Student: A phenylalanine on an exposed strand marks this site on a universal stress protein from Halobacteria.

The target is: MDCILVAVDDSPEARNALDYALEQFPDATIRVIHVPEFTSGSFDMDAEATVTEQAEQQAADVLEHARELAAERGRPIETEVVFGHPAKATLAYADDNDIEQIVVGSRGQGGMKRILLGSVAETIMRRADCPVTVVR

The starting minibinder is: HHHHHHIDSPEAEKALLKLLRELFKESKENPDLDVILSVKEVKSEDTGKLEARVTIPFGEFRDTYYMSPEFLRELLSVYLKAKLAMQ

Folding the sequences together gives this model.
Amino acid sequence: MDCILVAVDDSPEARNALDYALEQFPDATIRVIHVPEFTSGSFDMDAEATVTEQAEQQAADVLEHARELAAERGRPIETEVVFGHPAKATLAYADDNDIEQIVVGSRGQGGMKRILLGSVAETIMRRADCPVTVVR
Amino acid sequence: HHHHHHIDSPEAEKALLKLLRELFKESKENPDLDVILSVKEVKSEDTGKLEARVTIPFGEFRDTYYMSPEFLRELLSVYLKAKLAMQ
Repeated sequence: MDCILVAVDDSPEARNALDYALEQFPDATIRVIHVPEFTSGSFDMDAEATVTEQAEQQAADVLEHARELAAERGRPIETEVVFGHPAKATLAYADDNDIEQIVVGSRGQGGMKRILLGSVAETIMRRADCPVTVVR
Repeated sequence: HHHHHHIDSPEAEKALLKLLRELFKESKENPDLDVILSVKEVKSEDTGKLEARVTIPFGEFRDTYYMSPEFLRELLSVYLKAKLAMQ
């Protein structure tokens, strides 16, 4: 009945966030989303089809890792790719899907180790209309 | 207000691409707006083939479009070009 949203990438903190959610909410529906980053430096802009394939493959890999972790726990998860600004997309998804709580890692992929709270996690925590759990 | 659409003709494809371009025009005029696509892989009950389910929020409505993986790639290509151009 309760829906818990986990926003993930391939960071250790995102993996910890998903693991936490699976353990702490055994009876909840766990929805996992990934919001791919789109910057001009992320893709080879000379091959339009290749850029799309890169984005699709990145998302598939992230969500496959999430499904593997859930499978290790014997838990089903629902997965979805959301395109948009990471914080805004996560917040919009939570509002649209009546999410009871958002669980995120404190930092994302490539986050600096001396930074305790990444800008995406900070924005989600500040603007969400539901509880947010930030997992280190 | 959730509407479900099947994108199964060239006319429907053109209409969705036109909508996407209009959404980016609005986003450009209002920086607080973001163009969001939620994409899930689903299996068609009619054909048994994999399809893309794409949800695009708009105002009070959250419209959902079912399309082939091939058209999804075209849709995402247009999306990516538009998103990068706004940076």

How do they meet?

Tutor: All structures and binding effects here come from computation rather than measurement. The binder's second strand pairs with the target's backbone at V81 and F83, that phenylalanine. Its second helix covers F83 and the neighboring target helix and loops.

Student: What does the first round, L72→F/K83→M, do?

Tutor: Predicted binding is stronger, making this the current lead. Both mutations lie in the second helix. Binder M83 packs against target G84 and H85, which lysine only grazes, while F72 brushes target E56 and F83, where leucine has no steady contact. Better nonpolar packing may help, but neither mutation is tested alone.

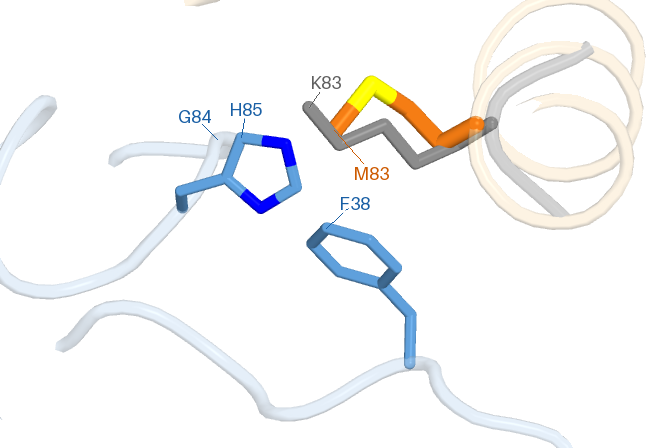
K83→M beside target F38, G84 and H85, with the old side chain gray, the new one orange and target residues blue. Dashes in these pictures mark polar contacts in a single prediction; only those that persist from model to model count as bonds in the text.

Student: And Y79→Q, in the same helix?

Tutor: It underperforms badly in silico. The tyrosine rests on target F83 and hydrogen-bonds to the backbone of F83 and G84. With glutamine, no reliable binding arrangement emerges, suggesting that the ring and its hydroxyl help anchor the helix.

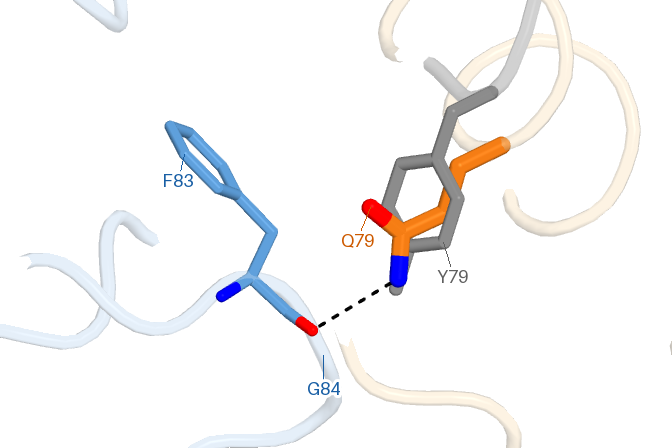
Y79→Q with target F83 and G84.

Student: What about D34→Q/L76→D?

Tutor: Predicted binding is far weaker. In the current lead, loop residue D34 forms a salt bridge with target K88, and helix residue L76 nestles among target T52, E56 and F83. The variant cannot be placed with confidence, so either loss could be responsible.

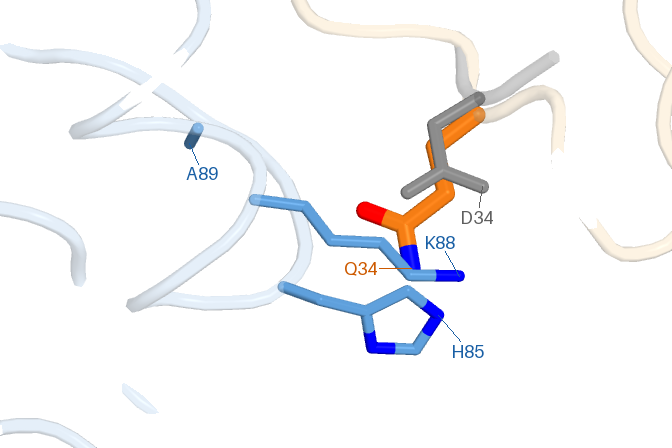
D34→Q, overlaid on the earlier design's pose, near target H85, K88 and A89.

Student: How does D34→E/L76→Y fare?

Tutor: It is predicted to destabilize the complex severely, again with no dependable placement. Glutamate keeps the charge that suits target K88, so suspicion falls on the bulky tyrosine, though this round cannot separate them.

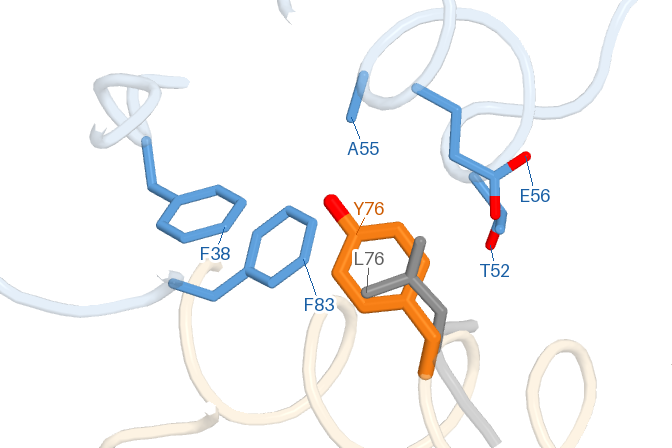
L76→Y among target T52, E56 and F83.

Student: And R62→L/L76→E?

Tutor: This pair is predicted to diminish binding sharply. On the binder's fourth strand, L62 keeps little of arginine's contact with target D96. Binder E76 retains leucine's neighbors but brings a negative charge close to target E56, probably causing repulsion.

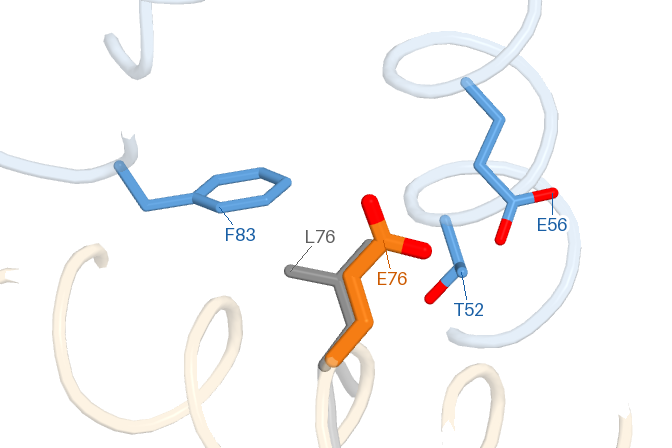
L76→E beside target T52, E56 and F83.

Student: What happens with S38→I/S77→T?

Tutor: It outperforms the current lead in silico, and both mutations carry forward. On the second strand, binder I38 trades serine's hydrogen bond to target E80 for packing against target V82 and Y93. In the helix, T77 hydrogen-bonds to target T52, which serine only skims. Either gain could contribute, as could a new salt bridge from binder R62 to target D96.

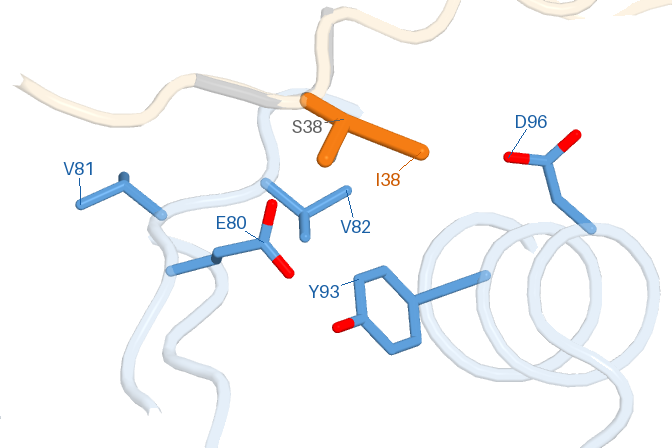
S38→I with target E80, V82 and Y93.

Student: How about V35→A/V39→S?

Tutor: Predicted binding is much weaker. Binder V39 pairs with the backbone of target V81 and packs against F83, whereas serine hardly reaches either. In the binder's loop, A35 loses valine's faint contact with target F83 and G84. Loosened strand pairing is a plausible cause, since valine favors strands more than serine does.

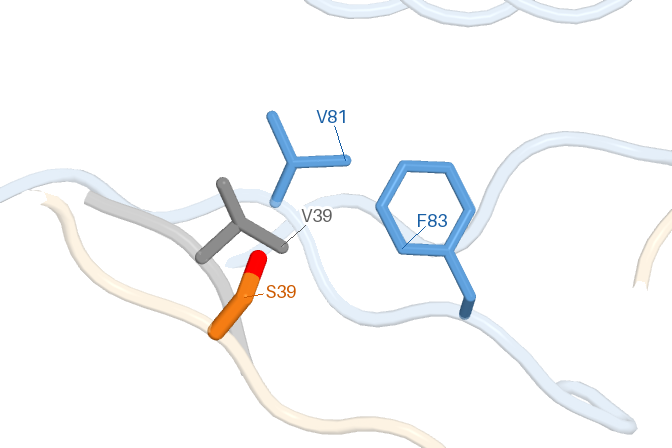
V39→S beside target V81 and F83.

Student: What does A12→S do?

Tutor: Predicted binding is essentially unchanged, so the current lead stays. This position in the binder's first helix makes no lasting target contact with either side chain.

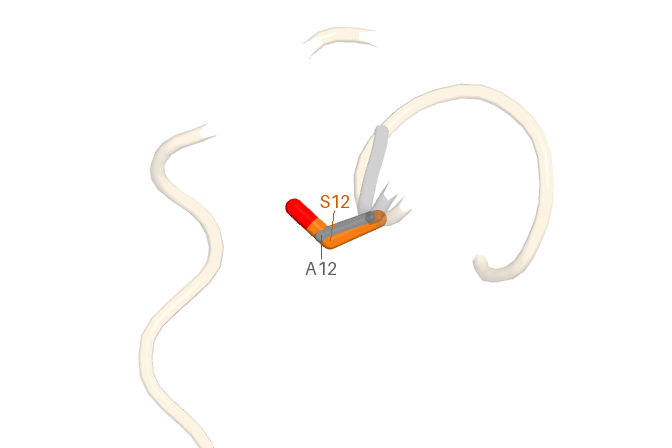
A12→S, with no target residue close enough to draw.

Student: And D34→M/R73→W?

Tutor: That underperforms in silico. Binder M34 still touches target K88 but cannot form the salt bridge. In the helix, W73 extends arginine's contact with target E56 to T52 and E53, while binder T77 loses its hydrogen bond to T52. This acidic patch may suit a positive charge better than a large ring.

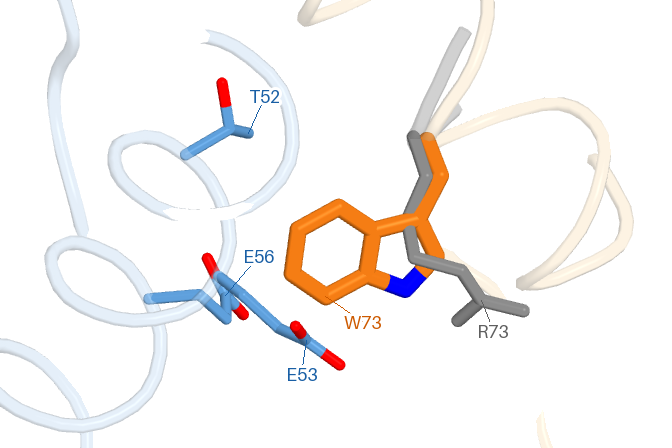
R73→W against target T52, E53 and E56.

Student: What comes of D34→V/L84→V?

Tutor: It roughly ties the current lead in silico and is not kept. Binder V34 touches target K88 without a salt bridge, and shortening helix residue 84 shifts its contact from target T39 to F43. The bridge therefore looks dispensable, unless other packing compensates.

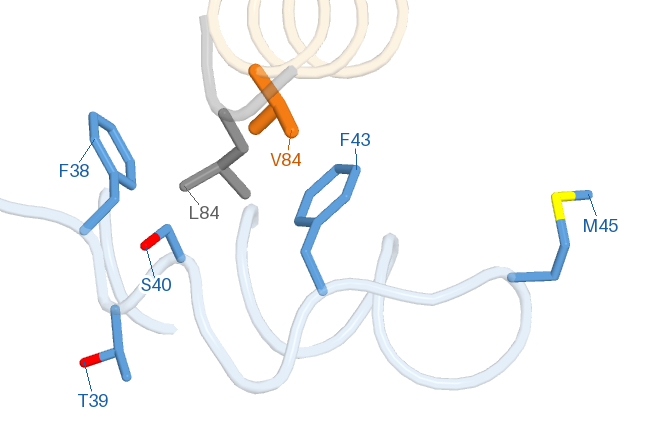
L84→V near target F38, T39 and F43.

Student: What about L37→W/F72→I?

Tutor: The pair is predicted to destabilize the complex greatly. On the second strand, W37 still lies against target F83 but loses leucine's backbone hydrogen bond to it, and I72 gives up phenylalanine's light contacts. The links from binder Y79 to the target F83 backbone and from binder R53 to target E80 also disappear. Tryptophan may be prying the strands apart.

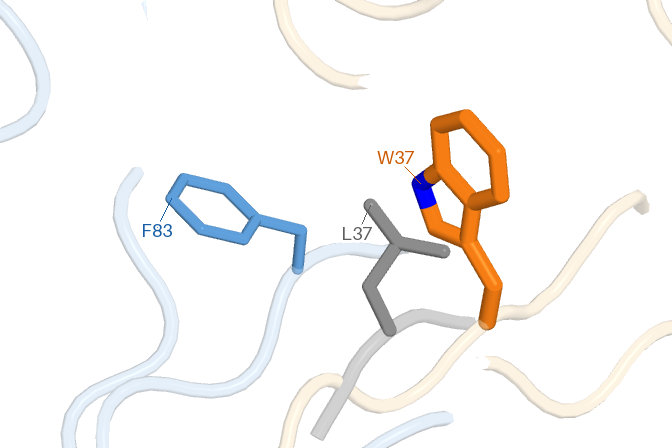
L37→W beside target F83.

Student: And K81→A?

Tutor: Predicted binding holds about level, and lysine stays. Alanine gives up this helix position's salt bridge to target E48, so that pairing apparently adds little.

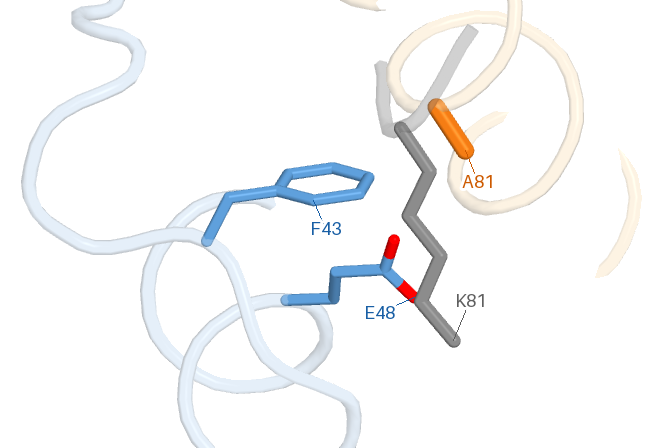
K81→A with target F43 and E48.

Student: How does R73→K/L84→A compare?

Tutor: It performs about the same in silico, leaving the current lead in place. Binder K73 forms a salt bridge with target E56, arginine's packing partner, and A84 touches target F43 instead of T39. Keeping the positive charge may be what makes lysine acceptable.

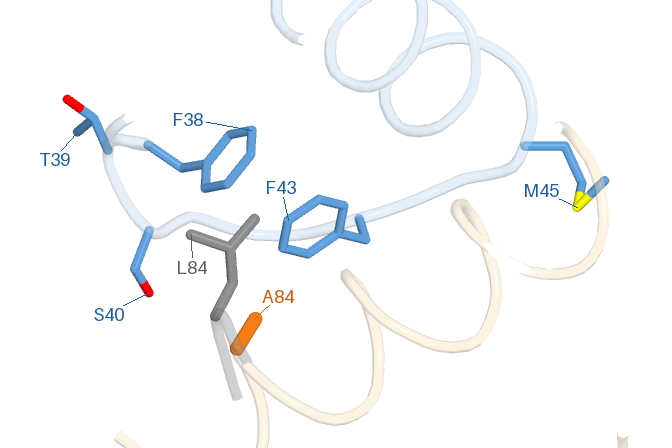
L84→A near target T39, S40 and F43.

Student: What follows from L76→M/Q87→T?

Tutor: Predicted binding is weaker. Binder M76 keeps target T52 and F83 but loses E56. At the binder's tail, T87 loses glutamine's glancing contacts with target F38, T39 and S40. The hydrogen bond from binder T77 to target T52 also goes, and neither mutation can be singled out.

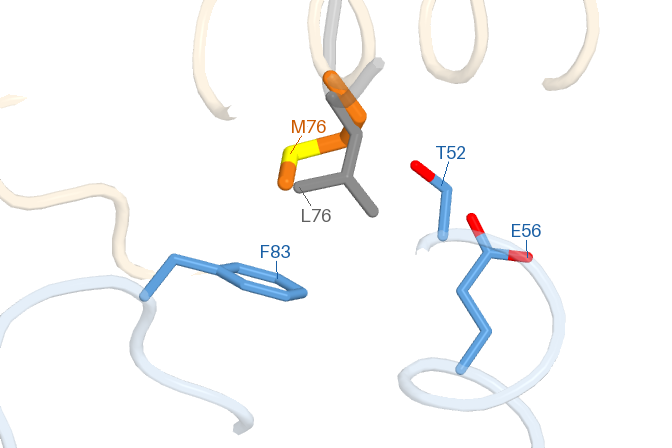
L76→M among target T52, E56 and F83.

Student: And L76→Y by itself?

Tutor: It is predicted to diminish binding drastically. Tyrosine still meets target T52 and F83 but not E56, and binder L84 slips off target T39. Those modest changes hardly explain so large a drop, though the ring may fit poorly in a space that suits leucine.

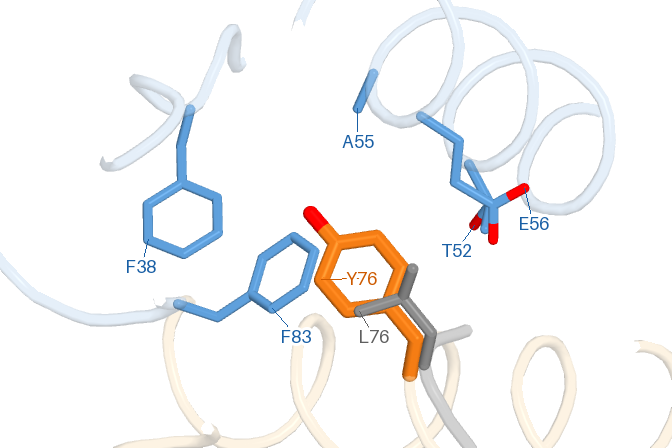
L76→Y with target F38, T52, A55, E56 and F83.

Student: What does I38→F do?

Tutor: It is predicted to boost binding and becomes the current lead. Binder F38 keeps isoleucine's contacts with target V82 and Y93 and also reaches A92 and D96. The broader ring probably fills more of the space between the target's strand and helix.

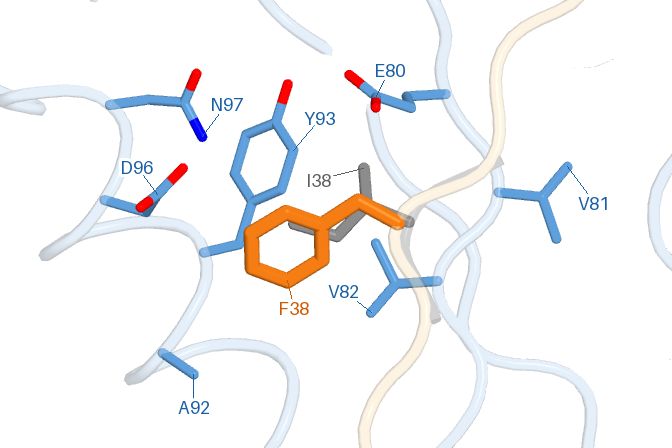
I38→F against target V82, A92, Y93 and D96.

Student: Which design is best overall?

Tutor: That one, carrying S38→F/L72→F/S77→T/K83→M. Its predicted binding is far stronger than the starting design's, and its interface is modelled with confidence.

Its sequence is: HHHHHHIDSPEAEKALLKLLRELFKESKENPDLDVILFVKEVKSEDTGKLEARVTIPFGEFRDTYYMSPEFFRELLTVYLKAMLAMQ

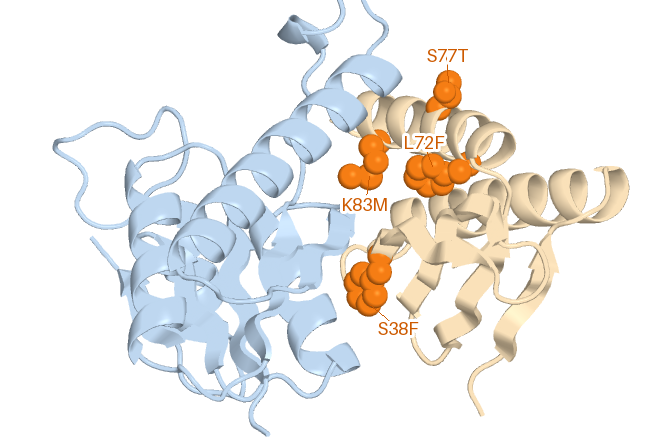
The final complex, with the target pale blue, the binder pale orange and side chains that differ from the start as orange spheres.

Student: So what does this target want from a binder?

Tutor: The predictions favor a strand that pairs with target V81 and F83, with binder L37, V39, L76 and Y79 surrounding the F83 ring. Position 76 does best with leucine among the residues tried, 79 with tyrosine, and 38 with an aromatic ring reaching toward target Y93. Binder F72, T77 and M83 are favored too, although only as parts of pairs. A positive residue at 73 appears to suit target E53 and E56, while binder positions 12, 81 and 84 seem tolerant.

The predictions argue against acidic or bulky residues at binder position 76, removing the ring at 79, and mutations around 37 and 39 that break the backbone pairing.